Designing a nanobody against a DUF5659 domain-containing protein

The target is a DUF5659 domain-containing protein from a Candidatus Kaiserbacteria bacterium.

Target sequence: MTTDLTIKDIYFCSALLTMGAELDSVDRRDPQHIRFKFKGGDELKEIESEWINGTLTGSLSDYAESIRKIKSLIHARE

Starting nanobody, numbered sequentially along the chain like the target: QVQLVESGGGLVQAGGSLRLSCVVSGSSINDYMVGWYRQAPGKQRELVAAIIGGRFNIYVDSVKGRFTISKDNAKKTVYLQMNSLKPEDTADYFCNLKDLLSDSINVWGQGTQVTVSS

Computed backbone of the complex, before any changes:
Amino acid sequence: MTTDLTIKDIYFCSALLTMGAELDSVDRRDPQHIRFKFKGGDELKEIESEWINGTLTGSLSDYAESIRKIKSLIHARE
Amino acid sequence: QVQLVESGGGLVQAGGSLRLSCVVSGSSINDYMVGWYRQAPGKQRELVAAIIGGRFNIYVDSVKGRFTISKDNAKKTVYLQMNSLKPEDTADYFCNLKDLLSDSINVWGQGTQVTVSS
Repeated sequence: MTTDLTIKDIYFCSALLTMGAELDSVDRRDPQHIRFKFKGGDELKEIESEWINGTLTGSLSDYAESIRKIKSLIHARE
Repeated sequence: QVQLVESGGGLVQAGGSLRLSCVVSGSSINDYMVGWYRQAPGKQRELVAAIIGGRFNIYVDSVKGRFTISKDNAKKTVYLQMNSLKPEDTADYFCNLKDLLSDSINVWGQGTQVTVSS
């Protein structure tokens, strides 16, 4: 079962990438409110729950790479 | 003005525990990365643990399972609980508040010394 998530919180998007979530698409129709759509399943539900509860953990080096990727996607031309 | 004040360092025997505190004034502890770095004599400063956006906890592999980062929003404090301490954990420990998105904020505390005797 696949559950899609559409996220605008950049730190959460970067956390999802760090946890191995697969980015489906980036919606740039509103350049001030870029949205990231992730492919998902039960893993995304668990990750989101841990994020909300403040218990999500990950590798710092992977997170630094993920935030760089998200920043690059934000600044890409439409 | 953002200021960070570390405390809780000291001398402890191997296998022991310490809890470091970083009190943050002038900013929210939930808006950025709040991280604990350490620097041993003759070595480069390295990241140990961080809380990202107040919700995502990250660790380097060498401390995972032994160190726990946490926070208390009411006290505007970030903690590093260090268990099962080893002599190689001996270092100056620094708290850092950093905006990873814009580089507009990057503030350091003055550090607290941790010494682990064998």

Every structure and outcome here comes from computation, and none from a laboratory measurement.

Is the predicted effect of the binder substitutions Phe56Ile, Leu100Tyr and Ser102Thr enhancing, neutral or detrimental? Result: Strongly detrimental next to the template, the best design so far, here the starting nanobody. The mutant cannot be placed reliably on the target. In the template, Phe56 of CDR2 lies against target Ala15, Thr18, Met19, Trp51, Leu56 to Gly58, and Tyr63, while Leu100 of CDR3 meets target Tyr11 and Tyr63. Ser102 has no lasting contact. Isoleucine may fill the ring's space poorly, though its share of the loss is unknown.

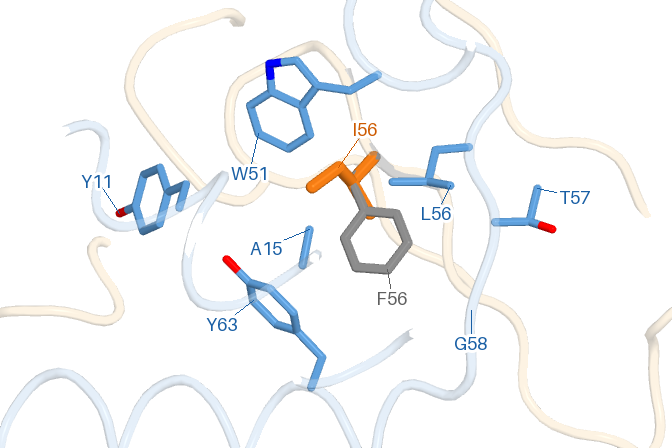
Phe56Ile on the template's pose near target Ala15, Trp51 and Tyr63, with the old side chain gray, the new one orange and target residues blue. In every panel, a dashed line is a polar contact in that particular model; the discussion ignores those that don't recur across predictions.

Are Gly53Tyr and Phe56Val predicted to reinforce the interaction? Result: No, they likely undermine it severely, and no dependable binding mode emerges. The binder's Gly53 only grazes target Tyr11. Tyrosine could crowd that spot, and valine could leave much of the Phe56 site empty.

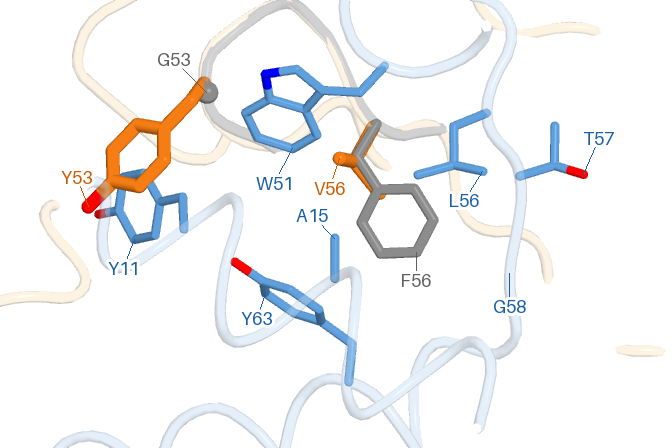
Gly53Tyr and Phe56Val on the template's pose near target Tyr11, Trp51 and Tyr63.

Does the Asn57Lys, Leu100Met, Ser102Ala mutant retain less predicted affinity than the template? Result: Yes, it retains less, and its placement is uncertain. The binder's Asn57 hydrogen-bonds to the backbone of target Gly54 and pairs main chain to main chain with target Leu56 and Gly58. A long, charged lysine may disturb this pairing, but the CDR3 substitutions could also contribute.

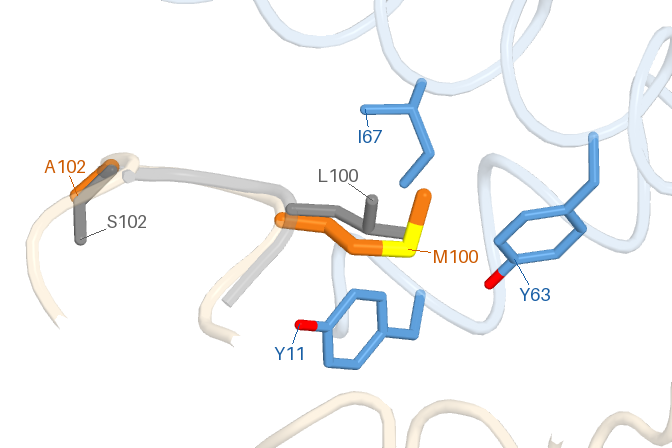
Leu100Met and Ser102Ala with target Tyr11, Tyr63 and Ile67.

Does Gly53Ala represent an improvement in predicted binding? Result: Yes, an improvement. Where glycine hardly reached target Tyr11, alanine rests against both Tyr11 and Trp51. Its methyl group probably fills a small gap by these rings and may steady the loop. The gain comes although binder Asn57 loses its bond to target Gly54 and binder Tyr59 leaves target Thr57. This mutant becomes the template.

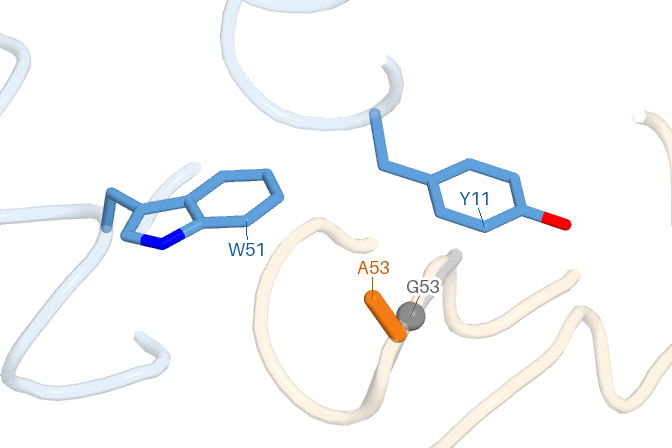
Gly53Ala with target Tyr11 and Trp51.

True or false: Ile52Leu, Ala53Thr and Phe56Tyr would boost predicted affinity. Result: False; it falls steeply, with no trustworthy model of the complex. In the template, binder Ile52 touches target Tyr11 and Tyr63, Ala53 sits by Tyr11 and Trp51, and Phe56 occupies its largely nonpolar site. Altered branching and added hydroxyls may together be more than this close-fitting region accepts.

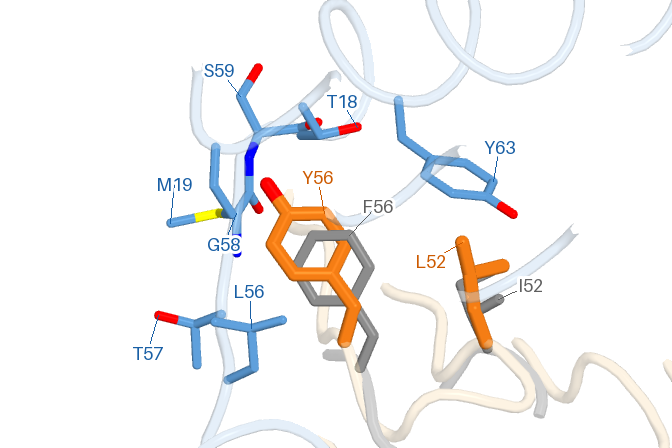
Ile52Leu and Phe56Tyr on the template's pose near target Thr18, Met19 and Tyr63.

What is the expected affinity change for Ile52Tyr with Arg55Ser? Result: A large decrease, and the binder finds no convincing position. Its Arg55 had leaned on target Trp51 and hydrogen-bonded to the backbone of target Ile52. Serine is probably too short to do the same, and tyrosine at binder position 52 may be too bulky beside target Tyr11 and Tyr63.

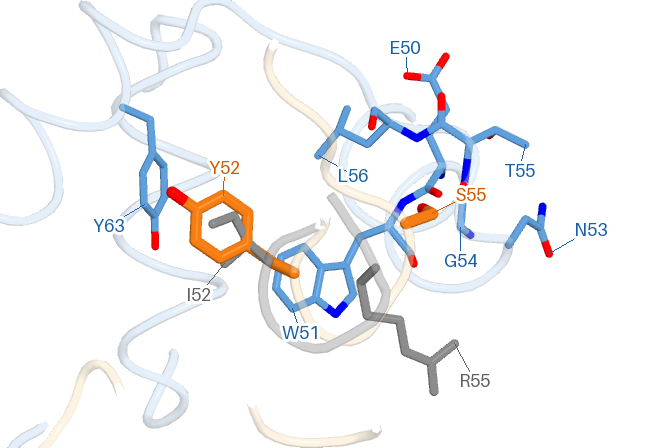
Ile52Tyr and Arg55Ser on the template's pose near target Trp51, Leu56 and Tyr63.

How do Arg55Gly, Ile58Tyr and Tyr59Phe affect modelled affinity: are they enhancing, neutral or detrimental? Result: Highly detrimental, leaving the binding mode unresolved. Glycine removes the side chain that met target Trp51, and tyrosine enlarges the binder's Ile58 where it adjoins target Gly58, Leu60 and Tyr63. Binder Tyr59 bonds to target Gly58 and Leu60 through its main chain, which phenylalanine could in principle still do, so the other substitutions are likelier causes.

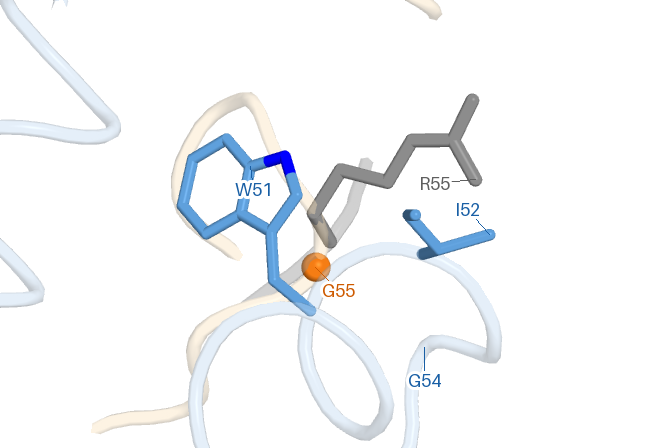
Arg55Gly on the template's pose near target Trp51, Ile52 and Gly54.

Is the modelled interaction likely to be reinforced by Phe56Leu, Asn57Thr and Lys98Leu? Result: No, it is likely much weakened, and the mutant has no well-defined placement. Leucine keeps position 56 hydrophobic but lacks the flat ring, while threonine alters a residue paired with the backbone of target Leu56 and Gly58. Binder Lys98 only brushed target Tyr11. The effects cannot be separated.

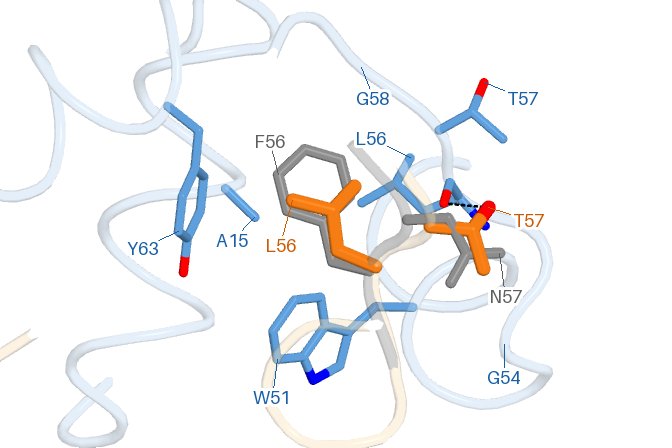
Phe56Leu and Asn57Thr with target Trp51, Leu56 and Gly58.

Does the Asp31Asn, Leu101Phe mutant keep less predicted affinity than the template? Result: No, it holds more. Binder Leu101 reached target Ile10 and Tyr11; phenylalanine keeps these and extends to Ile67, Ile70 and Lys71, while binder Leu100 also gains target Ile67. Position 31 in CDR1 skims target Tyr11 either way. Better coverage of a hydrophobic helical surface is the likely explanation, though neither substitution is tested alone. Both enter the template.

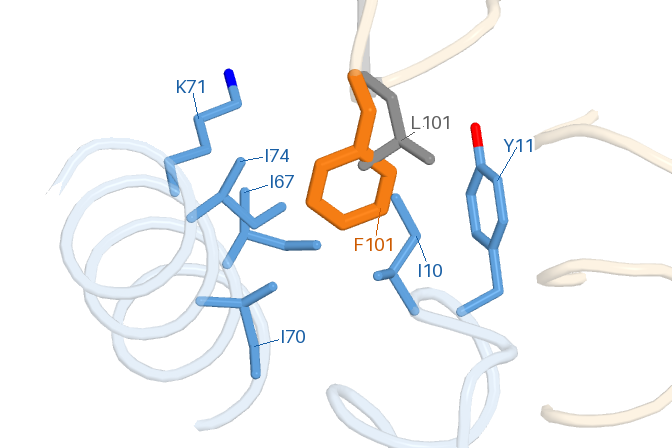
Leu101Phe with target Ile10, Tyr11, Ile67, Ile70 and Lys71.

Is Phe56Arg an improvement in computed binding? Result: No, a major regression, with no credible bound arrangement. This lone substitution shows how much depends on position 56. Arginine replaces the ring with a flexible, charged group that is probably costly to bury among target Ala15, Met19, Trp51 and Leu56.

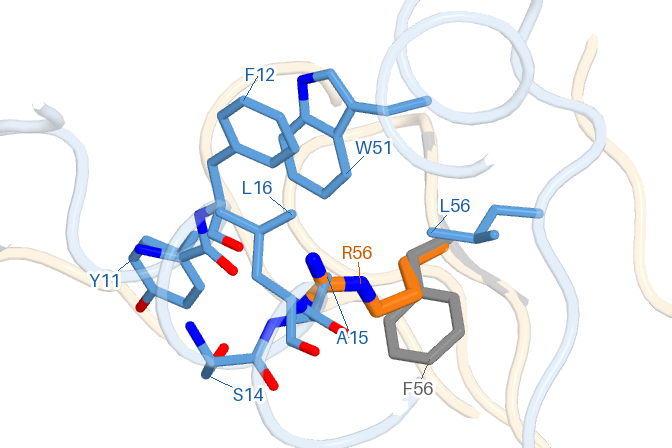
Phe56Arg on the template's pose near target Ala15, Trp51 and Leu56.

True or false: Ile52Val, Ile58Leu and Leu100Glu would raise the computed affinity. Result: True, it goes up. Binder Val52 and Leu58 keep the neighbors of the isoleucines they replace. Glu100 preserves leucine's contacts with target Tyr11, Tyr63 and Ile67 and its main-chain bonds to Tyr11 and Lys71, and adds a hydrogen bond to Tyr63. Binder Asn57 gains bonds to the backbone of target Gly54 and Leu56, while Phe56 parts from target Tyr63. CDR2 may be seated better, but no one substitution can take the credit. All three join the template.

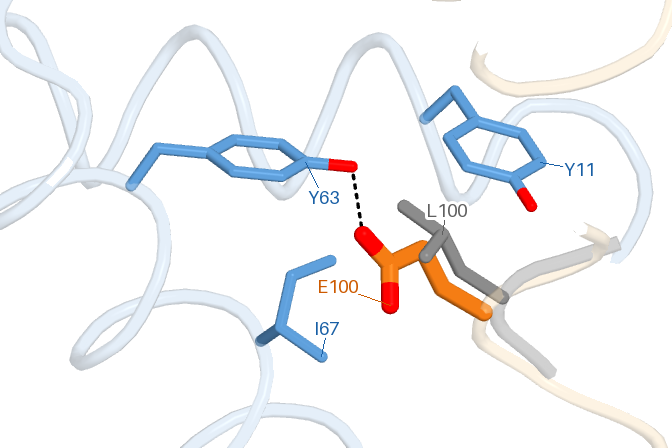
Leu100Glu with target Tyr11, Tyr63 and Ile67.

What affinity change is expected from Phe56Tyr with Phe101Met? Result: A decrease. Binder Tyr56 keeps the old ring's contacts and adds target Tyr63, but Met101 no longer reaches target Ile70. Hydrogen bonds also vanish from binder Arg55 to target Trp51, and from binder Asp99 and Glu100 to target Tyr11. Either the added hydroxyl or the slimmer methionine could be loosening the fit.

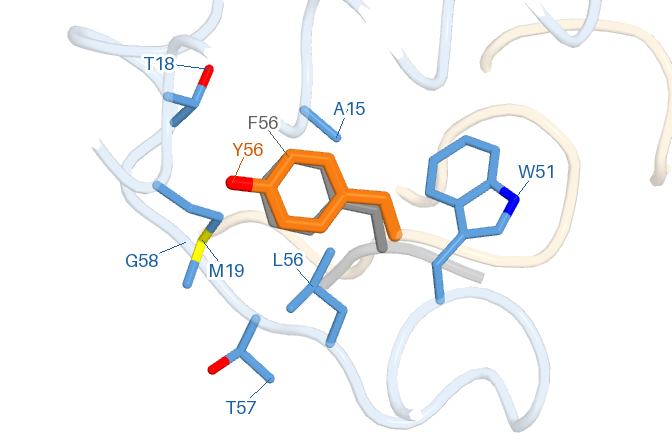
Phe56Tyr with target Ala15, Thr18, Met19 and Trp51.

Are Phe56Pro, Leu58Tyr and Phe101Ser predicted to be enhancing, neutral or detrimental? Result: Severely detrimental; the binder's location becomes uncertain. The mutant gives up both phenylalanines that covered nonpolar target surface and adds bulk near target Leu60. Proline may also distort the CDR2 backbone beside its pairing with the target.

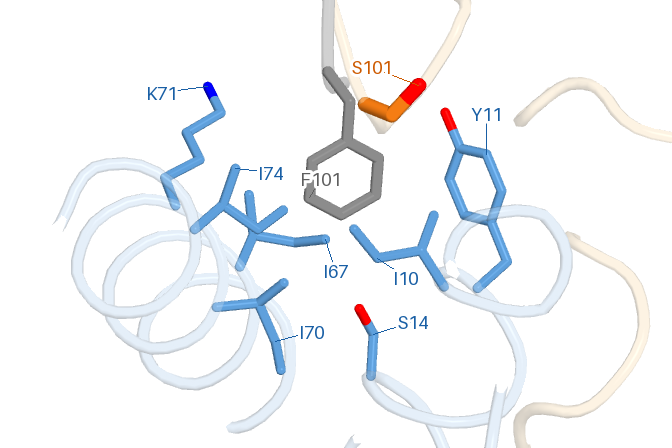
Phe101Ser on the template's pose near target Ile10, Ile67 and Ile70.

Is Leu58Met likely to reinforce the predicted interaction? Result: No, it is likely left much as it is. Methionine keeps leucine's contacts with target Gly58, Leu60 and Tyr63 and also touches Ser59, to no evident benefit. The site seems to accept several medium-sized nonpolar side chains. The template keeps Leu58.

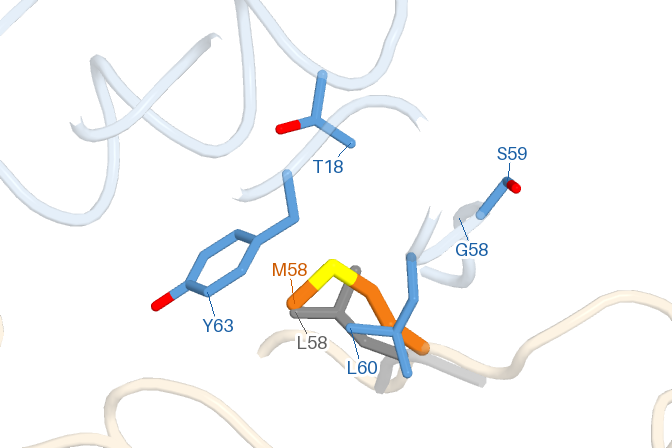
Leu58Met with target Gly58, Ser59, Leu60 and Tyr63.

Does the Asn31Asp, Glu100Leu mutant retain less modelled affinity than the template? Result: No, it retains about the same, and the template stands. Leucine loses the hydrogen bond to target Tyr63 but keeps glutamate's other contacts, and position 31 stays peripheral. Binder Arg55 trades a bond to target Trp51 for contact with target Ile52, and Phe56 regains target Tyr63. These reversions suggest that the earlier gains owed more to Phe101 and to the Val52 and Leu58 pair.

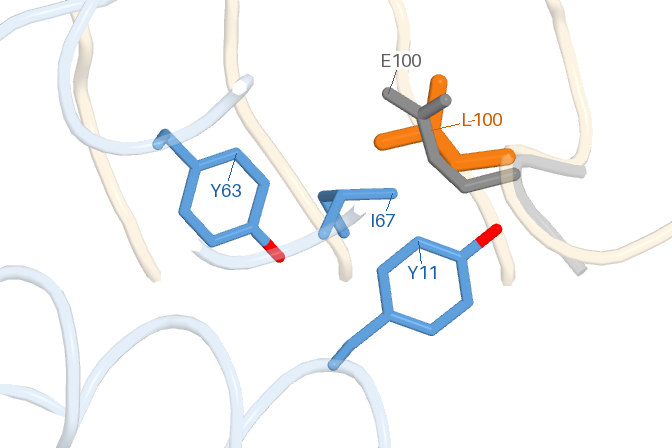
Glu100Leu with target Tyr11, Tyr63 and Ile67.

Do Val52Tyr and Glu100Lys represent an improvement in predicted binding? Result: No, a steep regression, without a reliable model of the complex. Both positions adjoin target Tyr11 and Tyr63. Tyrosine may overfill valine's space, and lysine brings a positive charge near target Lys71; either could be responsible.

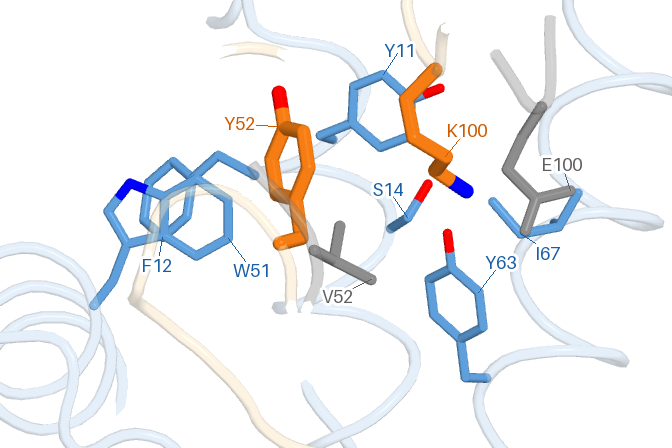
Val52Tyr and Glu100Lys on the template's pose near target Tyr11, Tyr63 and Ile67.

True or false: Glu100Phe and Phe101Glu would boost modelled affinity. Result: False; it drops sharply. Binder Phe100 keeps the main-chain bonds but loses target Tyr63, and Glu101 touches only target Ile10, abandoning Tyr11, Ile67, Ile70 and Lys71. Binder Phe56 picks up target Tyr63, while Arg55 loses its bond to target Trp51. A carboxylate probably suits this hydrophobic patch poorly, and a ring one position earlier does not make up for it.

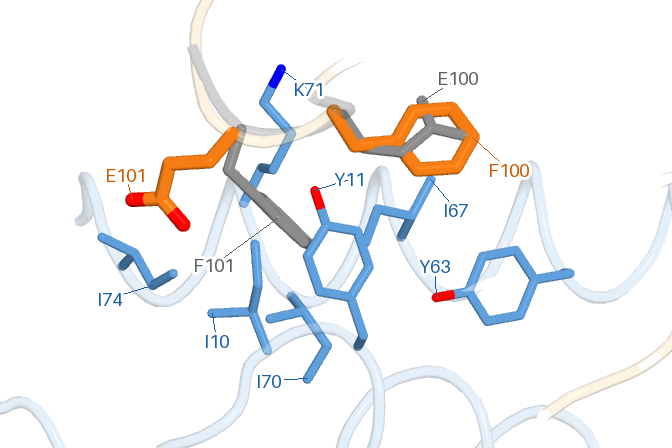
Glu100Phe and Phe101Glu with target Ile10, Tyr11, Tyr63, Ile67 and Ile70.

What is the expected affinity change for Phe56Trp with Glu100Leu? Result: A large decrease. Tryptophan gains target Ser14 but loses Met19, Thr57 and Gly58. Binder Leu100 lacks the bonds to target Tyr63 and Lys71; binder Val52 leaves target Tyr63 as Met33 meets it, and Tyr59 leaves target Thr57. Since Leu100 was tolerated earlier, the larger ring shifting CDR2 is the more probable cause.

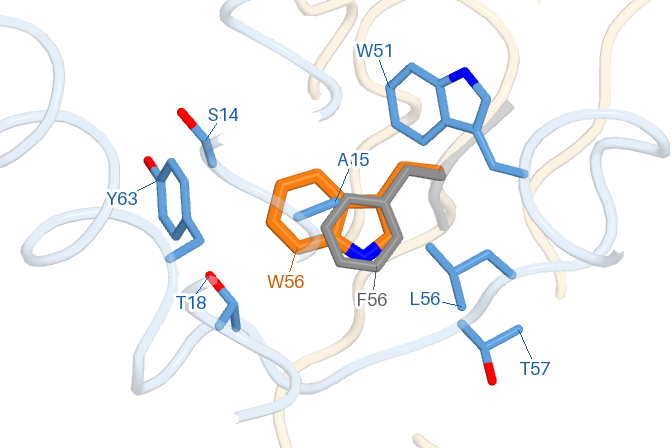
Phe56Trp with target Ser14, Ala15, Thr18 and Trp51.

The best design overall carries Asp31Asn, Ile52Val, Gly53Ala, Ile58Leu, Leu100Glu and Leu101Phe. It is predicted to bind far better than the starting nanobody, and its interface is modelled with confidence.

Final sequence: QVQLVESGGGLVQAGGSLRLSCVVSGSSINNYMVGWYRQAPGKQRELVAAIVAGRFNLYVDSVKGRFTISKDNAKKTVYLQMNSLKPEDTADYFCNLKDEFSDSINVWGQGTQVTVSS

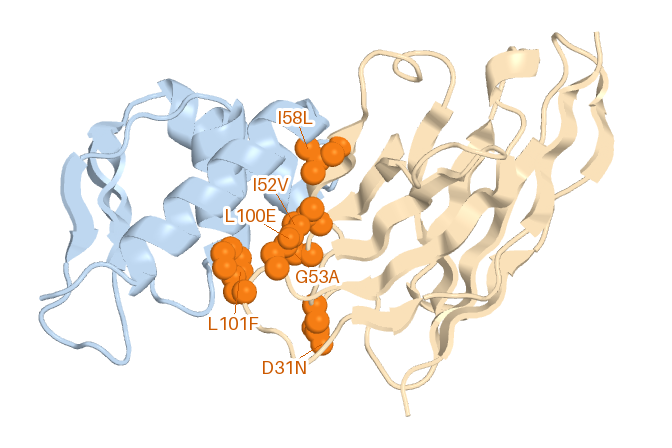
The whole final complex, with the target pale blue, the binder pale orange and side chains that differ from the start as orange spheres.

What does this target want from a binder? The predictions favor a phenylalanine on each of two largely nonpolar patches: binder Phe56 against target Ala15, Thr18, Met19 and Trp51, and binder Phe101 against target Ile10, Tyr11, Ile67 and Ile70. Every mutant that replaces Phe56 fares worse, though only arginine is tested alone.

Around these rings, the predictions favor a small alanine at binder position 53, a compact aliphatic residue such as valine at 52, and leucine or methionine at 58. They also favor keeping Arg55 beside target Trp51, and Asn57 and Tyr59 paired with the target backbone from Leu56 to Leu60. In CDR3, Asp99 hydrogen-bonds to target Tyr11, and either glutamate or leucine serves at 100, whose main chain bonds to target Tyr11 and Lys71.

The predictions argue against charge at binder position 56 and, less directly because the substitutions come in groups, against tyrosine at 52, 53 or 58, a shortened side chain at 55, and small or charged residues at 101.